# Reading an antibody interface one swap at a time

The target is an IDEAL domain-containing protein from Bacilli.

Target sequence: MDKYYSYTDFLKAVSQQSTEHHAEKLLNEIYLDLFISRLQRMQRIEQLKLLIDTSLDQKNEQAFYSYTTELKELLETVS

Starting antibody Fv, numbered sequentially along each chain: VH: QVQLQESGPGLVKPSQTLSLTCSFSGFSSSSDDVFWGWIRQPSGKGLEWLAYIFYFGLTSYNPSLKSRLTISKDTSKNQVSLKITSVTAADTAVYFCARSEDFTLAYWGQGTLVTVSS VL: DIQMTQSTSSLSASVGDRVTITCRASQRIYYNLAWYQQKPGKAVKLLIYYASNLQSGVPSRFSGSGSGTDYTLTISSLQQEDFATYFCQQFLGFRSTFGQGTKLEIK

Predicted complex (target, then binder):
């Protein structure tokens, strides 16, 4: 099964539902906030992988340790 | 070259609606994580976030002001607008628009002063 | 709502000093923190994003660090042009809050 959701498609769907009942509107805002928070962390995780590779190429030991520490902490929060 | 420019009325009377427009140019390509924001700063005070609008029109508002705020965009004019209803002297501030990059406000306008006075 | 607190409203320092500005969130923000510089009559400038990343065009004397609820901006050797007001911002989720600001003044 090849189900594919883009970030764009999800946001459009949630936006179209925002005019519904008050309780459903509140739940959609909670889902949106959680979704965006998770998307922010996943995007940062991918950036950190690139930054770590760059720090190794540049032999920047301080940046390497800082980025790997951040990556560990973020990976523990995403499940 | 990236540029944002706020435009507003300068002076507004209490109880009226404040309308602000942000014109933007110089952005190379759209991104799914692009959004615009309005932030204000009363004289001698801090920055207060007001609203975001995403590329597709999804909106987010400061909960303490939500009933009074409307953010919108007109992609044909490269503009983002903010309306604040029922203004009082507490709404006197410099109003900034900003555009995101990597979920942070990377580009800011110079700000426009709006005074609410009789 | 996530509250952001900058406990120091004003700091005095001299050119060449090392300066640290702190910001505390009322809950964990998972490195979703940015630092901004504001000078009178100028556009607000992004300095640091994701707590530690230096924005393009920002001098390397600026650095950010922190995790959990506690974050810092450090200026390693203060320059004349660094006298300004500094704000932190949390951007966790689709809402934001700013700290109250810390004004850095010449001693």
């Amino acid at each position: 099964m090849d189900k594919y959701y883009s970030y764009t498609d999800f946001l459009k769907a949630v936006s179209q539902q925002s005019t519904e009942h008050h309780a459903e509107k509140l739940l959609n805002e909670i889902y949106l906030d959680l979704f965006i928070s998770r998307l922010q962390r996943m995007q940062r995780i991918e950036q950190l992988k690139l930054l770590i590779d760059t720090s190794l190429d540049q032999k920047n030991e301080q940046a390497f340790y800082s980025y790997t520490t951040e990556l560990k902490e973020l990976l523990e929060t995403v499940s | 070259q990236v540029q944002l420019q706020e435009s507003g009325p300068g002076l507004v009377k209490p109880s009226q609606t404040l309308s602000l427009t942000c014109s933007f140019s110089g952005f190379s390509s759209s991104s799914d994580d692009v959004f615009w924001g309005w932030i204000r700063q009363p004289s001698g005070k801090g920055l207060e976030w007001l609203a975001y609008i995403f590329y597709f029109g999804l909106t987010s508002y400061n909960p303490s002001l939500k009933s009074r705020l409307t953010i919108s965009k007109d992609t044909s004019k490269n503009q983002v607008s903010l309306k604040i209803t029922s203004v009082t002297a507490a709404d006197t501030a410099v109003y900034f628009c900003a555009r995101s990059e990597d979920f942070t406000l990377a580009y800011w306008g110079q700000g426009t002063l709006v005074t609410v006075s009789s | 709502d996530i509250q952001m607190t900058q406990s120091t409203s004003s700091l005095s320092a001299s050119v060449g000093d090392r300066v640290t500005i702190t910001c505390r969130a009322s809950q964990r923000i998972y490195y979703n923190l940015a630092w901004y510089q504001q000078k009178p009559g100028k556009a607000v400038k992004l300095l640091i994003y994701y707590a530690s990343n230096l924005q393009s065009g920002v001098p390397s004397r600026f650095s950010g660090s922190g995790s959990g609820t506690d974050y810092t901006l450090t200026i390693s050797s203060l320059q004349q042009e660094d006298f300004a007001t500094y704000f932190c911002q949390q951007f966790l989720g689709f809402r934001s809050t700013f700290g109250q600001g810390t004004k850095l003044e010449i001693k």

All structures and contacts here come from models, and every effect on binding is predicted by scoring those models rather than measured.

## 1. Light F94T

Light Phe94, in CDR-L3, rests against target Ile36 and hydrogen-bonds through its backbone to target Asp33. What happens with a small, polar threonine?

Result: The candidate is a far better predicted binder and becomes the incumbent. Thr94 keeps both contacts, packs against target Leu32 and Asp33, and adds a side-chain hydrogen bond to Asp33. A hydroxyl probably suits this acidic neighbor better than a ring does. Elsewhere, light Arg28 gains a salt bridge to target Glu73, while heavy Phe56 and Leu58 lose some packing.

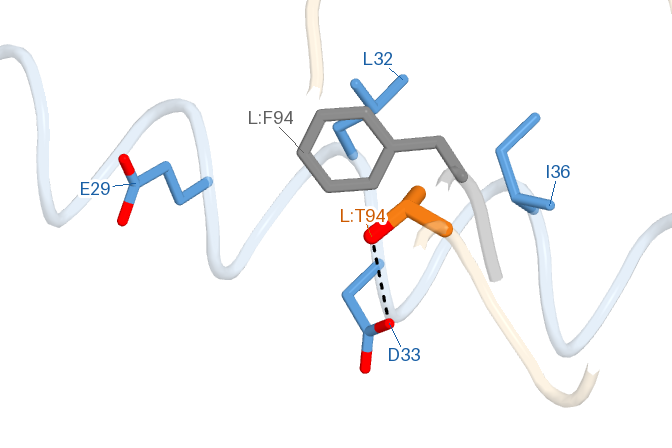
Light F94T, with the old side chain gray, the new one orange, and target Glu29, Leu32, Asp33 and Ile36 blue. The close-ups each come from a single predicted structure, whose polar contacts are dashed; the description keeps to bonds found in a majority of the models.

## 2. Light Y50E

In CDR-L2, light Tyr50 lies against target Arg44 and hydrogen-bonds to the backbone of target Gln40. How does a negative charge fare near that arginine?

Result: By the score, it is far inferior. Glu50 makes no salt bridge and only grazes target Gln43 and Gln47, and light Asn53 loses its hydrogen bond to Arg44. The ring's broad surface seems to matter more than an opposite charge.

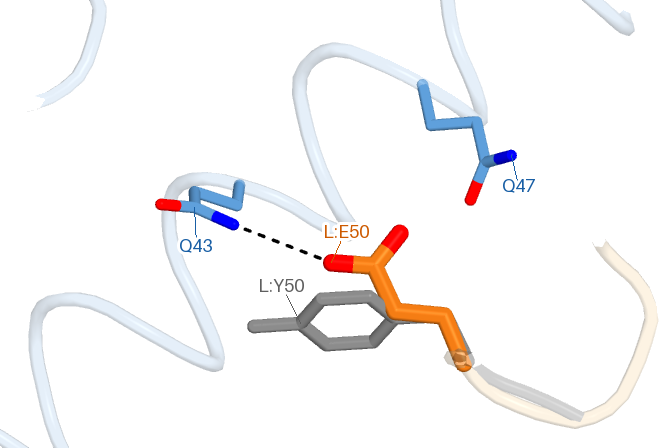
Light Y50E near target Gln43 and Gln47, with the old binder laid onto the new pose.

## 3. Light Y31F

Light Tyr31, in CDR-L1, packs against target Glu70 and Glu73 and hydrogen-bonds to the latter. Does removing its hydroxyl matter?

Result: Predicted binding is about the same, and the incumbent stays. Phe31 loses the hydrogen bond but retains the packing, suggesting that the ring does most of the work.

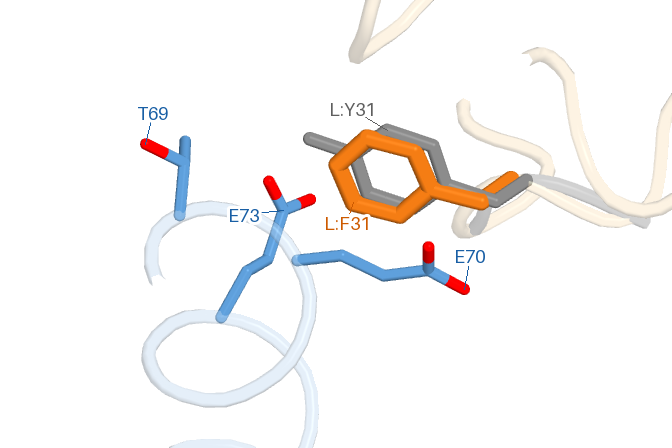
Light Y31F beside target Thr69, Glu70 and Glu73.

## 4. Light Y50W

What if light Tyr50, which touches target Arg44 and bonds to the Gln40 backbone, becomes the larger tryptophan?

Result: This candidate is superior by the score, so the swap is carried forward. Trp50 gives up the hydrogen bond but packs against both Gln40 and Arg44. Its wider ring plausibly covers more of these long side chains, and aromatic faces generally pair well with arginine.

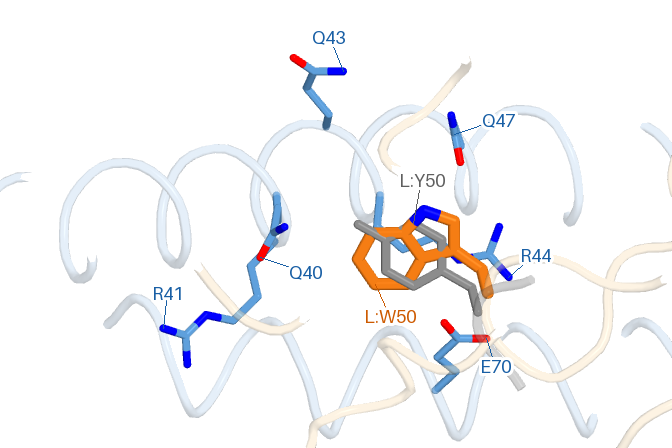
Light Y50W among target Gln40, Arg41, Gln43, Arg44, Gln47 and Glu70.

## 5. Light Y30F

Light Tyr30, in CDR-L1, leans on target Thr77. How does phenylalanine compare?

Result: The two are about level by the score, and tyrosine remains. Phe30 touches target Arg41 as well as Thr77, and the hydroxyl appears dispensable.

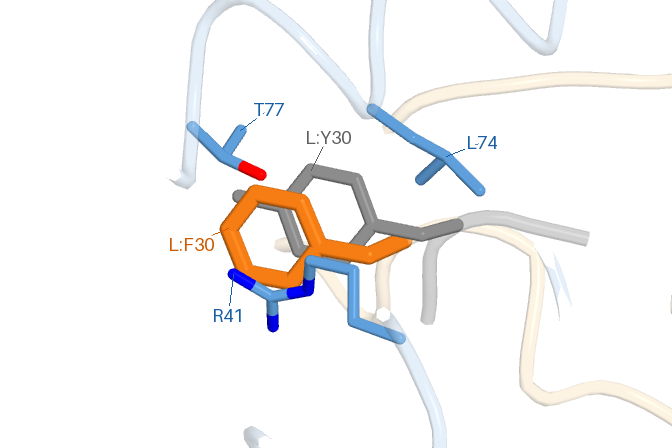
Light Y30F with target Arg41, Leu74 and Thr77.

## 6. Light F91Q

Light Phe91, in CDR-L3, hydrogen-bonds to target Gln40 through its backbone. What follows when its side chain becomes a polar glutamine?

Result: A far poorer predicted binder emerges. Gln91 keeps the backbone bond, so the contacts do not explain the drop. The ring may support the loop from within the antibody.

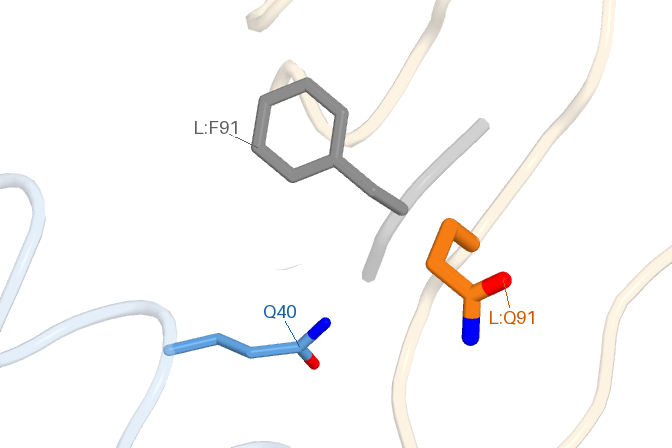
Light F91Q next to target Gln40.

## 7. Light G93H

Light Gly93, in the same loop, also makes a backbone hydrogen bond to target Gln40. What does adding a histidine side chain do?

Result: The candidate is far inferior by the score. His93 packs against target Asp33 and hydrogen-bonds to it, and other contacts appear elsewhere, but this position's bond to Gln40 is gone. Glycine may allow a close approach or backbone shape that histidine cannot.

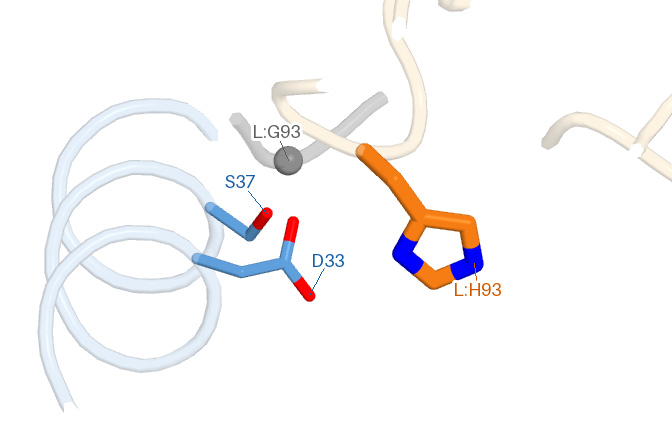
Light G93H near target Asp33 and Ser37, with the old binder laid onto the new pose.

## 8. Light L92V

In the incumbent, light Leu92 of CDR-L3 only brushes target Asp33, Ser37 and Gln40. Does a shorter valine change anything?

Result: The score hardly moves, and leucine stays. Val92 skims the same residues, consistent with a side chain that contributes little to the interface.

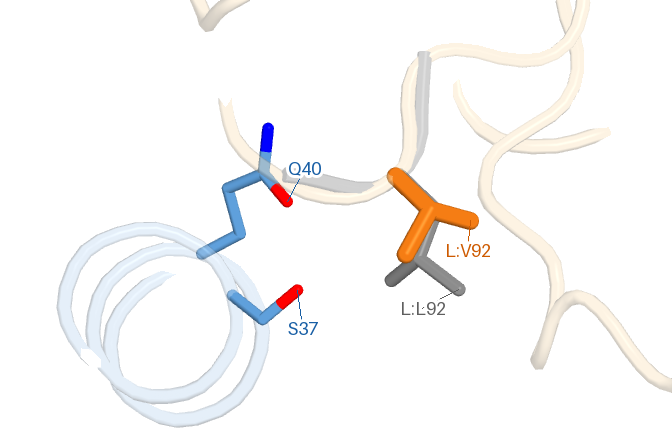
Light L92V near target Ser37 and Gln40, with the old binder laid onto the new pose.

## 9. Light F91M

Methionine is hydrophobic and flexible. How does it serve in place of light Phe91, whose backbone bonds to target Gln40?

Result: It makes a much poorer predicted binder. The backbone bond persists, and heavy Asp102 even gains a hydrogen bond to target Gln43. Hydrophobicity alone apparently cannot replace the ring.

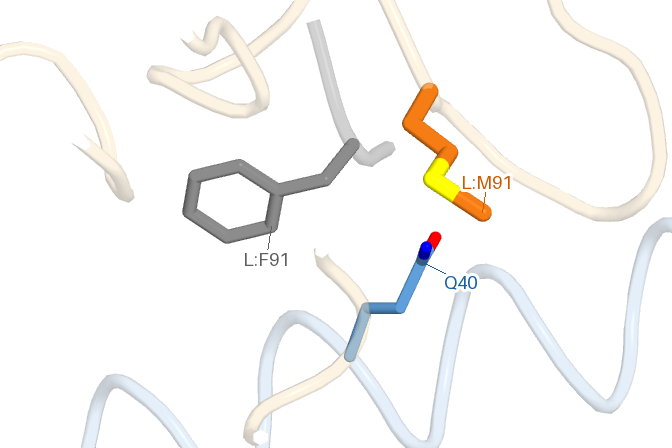
Light F91M beside target Gln40.

## 10. Light F91L

Leucine offers branched hydrophobic bulk. What happens when it replaces light Phe91, behind the same backbone bond to target Gln40?

Result: By the score, this candidate is also far inferior. The bond holds, and heavy Asp102 again reaches target Gln43. Phenylalanine's size or flatness may be what counts.

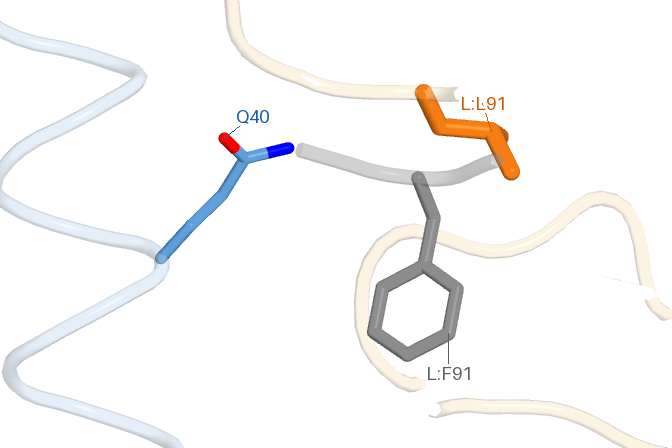
Light F91L with target Gln40.

## 11. Light T94S

Light Thr94 packs against target Leu32, Asp33 and Ile36, bonding to Asp33 through both backbone and side chain. What is the effect of serine, which lacks its methyl group?

Result: Predicted binding is essentially unchanged, so threonine is retained. Ser94 preserves all these contacts, and the heavy chain picks up a few more. The small hydroxyl-bearing side chain common to both is probably the useful feature.

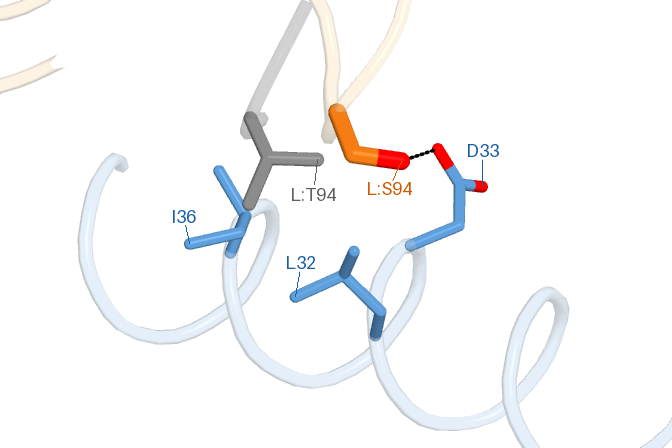
Light T94S against target Leu32, Asp33 and Ile36.

## 12. Heavy D102R

Heavy Asp102, in CDR-H3, hydrogen-bonds to target Gln47. How does reversing its charge with arginine play out?

Result: The candidate scores about even with the incumbent, which stays. Arg102 loses the bond and makes only glancing contact with Gln47, suggesting that neither this bond nor the charge is decisive.

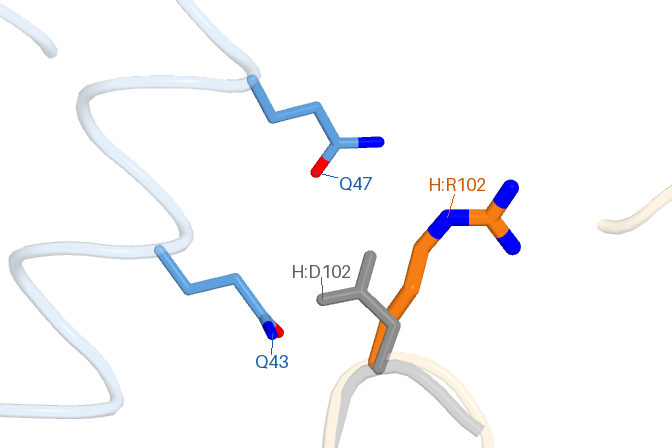
Heavy D102R near target Gln43 and Gln47.

## 13. Light G93K

Light Gly93 bonds through its backbone to target Gln40, with acidic target Asp33 nearby. What does a positive lysine bring?

Result: Predicted binding is far poorer. Lys93 scarcely reaches Asp33 and loses the Gln40 bond. Light Leu92 gains a backbone bond to target Ser37, but heavy Asp102 parts from target Gln47, and light Thr94 from target Leu32. As with histidine, a bulky side chain seems to disturb the loop's fit.

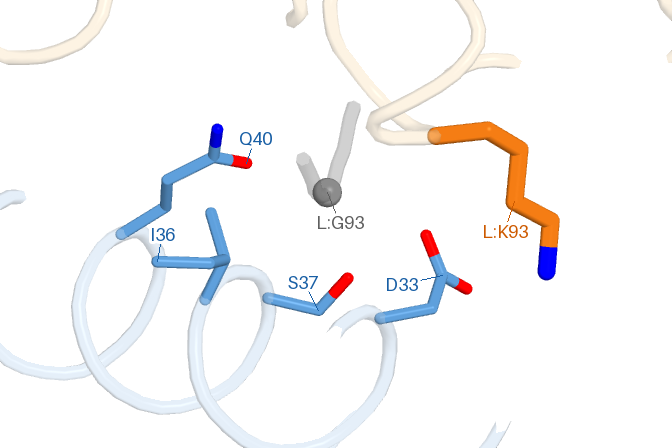
Light G93K among target Asp33, Ile36, Ser37 and Gln40.

## 14. Light Y31V

Light Tyr31 now lies across target Glu70, Glu73 and Leu74, hydrogen-bonding to Glu73. How does a compact valine compare?

Result: Valine is far inferior by the score. It touches target Arg44 and loses all the former contacts. Since phenylalanine is tolerated here, the likely cost is the missing ring's reach and surface.

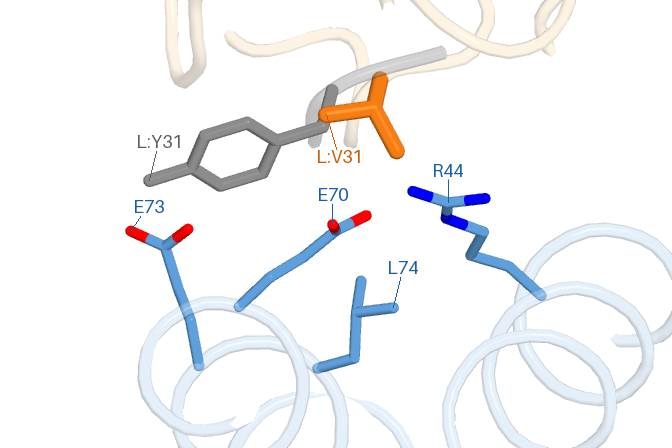
Light Y31V with target Arg44, Glu70, Glu73 and Leu74.

## 15. Light F91N

What if light Phe91, with its backbone bond to target Gln40, becomes a short, polar asparagine?

Result: This is a poorer predicted binder, though the drop is smaller than with glutamine, methionine or leucine. The backbone bond survives, and heavy Asp102 gains a bond to target Gln43. Loss of the ring is again the likely cost, but the contacts do not explain the milder penalty.

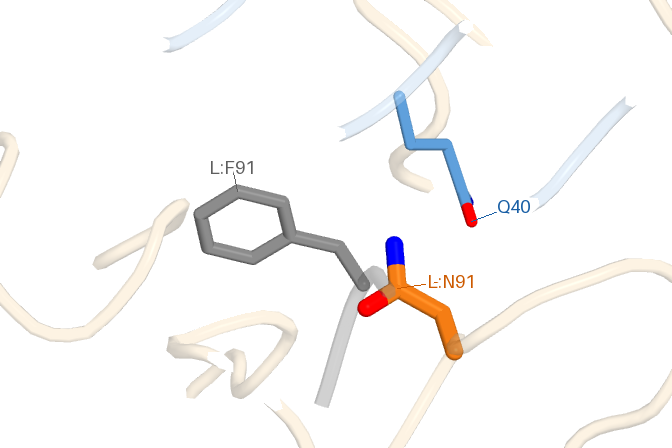
Light F91N alongside target Gln40.

## 16. Heavy D33S

Heavy Asp33, in CDR-H1, has no consistent contact with the target. Does a neutral serine make a difference?

Result: The candidate is a better predicted binder and takes over as the incumbent. Heavy Ser33 only grazes target Gln43, while neighboring heavy Asp32 now packs against target Leu39 and light Thr94 loses contact with target Leu32. Removing a charge at the rim may help the loop settle, though the contacts leave the cause uncertain.

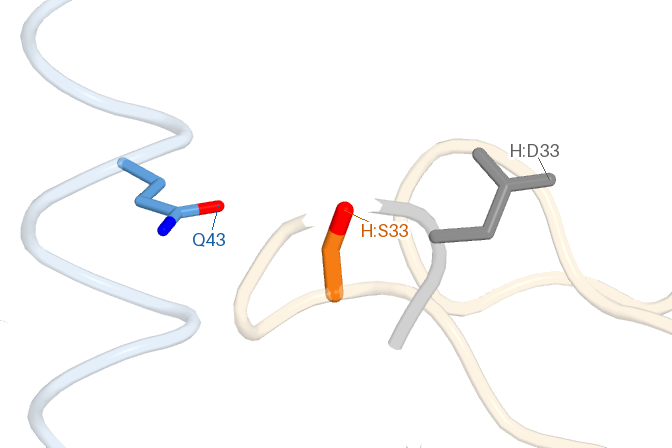
Heavy D33S near target Gln43, with the old binder laid onto the new pose.

## What this target wants from a binder

The best design overall carries light F94T, light Y50W and heavy D33S. It is far superior to the start by the score, and its interface is predicted with moderate confidence.

Final sequence: VH: QVQLQESGPGLVKPSQTLSLTCSFSGFSSSSDSVFWGWIRQPSGKGLEWLAYIFYFGLTSYNPSLKSRLTISKDTSKNQVSLKITSVTAADTAVYFCARSEDFTLAYWGQGTLVTVSS VL: DIQMTQSTSSLSASVGDRVTITCRASQRIYYNLAWYQQKPGKAVKLLIYWASNLQSGVPSRFSGSGSGTDYTLTISSLQQEDFATYFCQQFLGTRSTFGQGTKLEIK

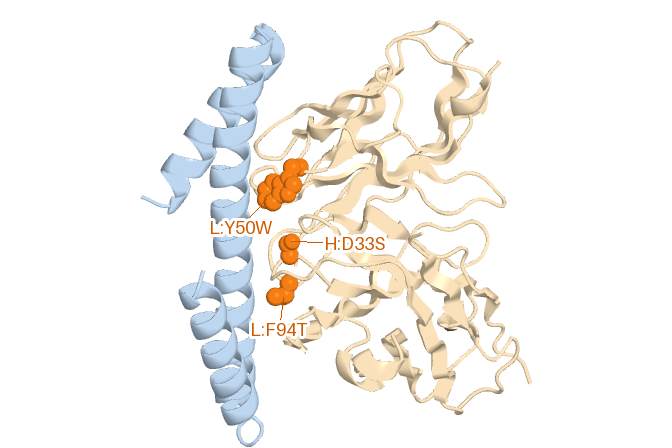
The whole final complex, with the target pale blue, the binder pale orange, and side chains that differ from the start as orange spheres.

On this helical site, the predictions favor a small hydroxyl-bearing residue at light 94 beside target Asp33, tryptophan at light 50 against target Gln40 and Arg44, and an aromatic ring at light 31 across target Glu70 and Glu73. They also favor keeping light Phe91 and Gly93, whose backbones bond to target Gln40, and serine over aspartate at heavy 33.

In the final model, heavy Phe54, Leu58 and Phe103 cover target Leu32, Ile36 and Leu39, and heavy Lys66 pairs with target Glu29, though no swap tests these positions. Light 30, light 92 and heavy 102 each tolerate the one alternative tried.

The predictions argue against giving up the rings at light 31, 50 or 91, adding bulk at light 93, and trading a good fit for a charge merely because the opposite charge lies nearby on the target.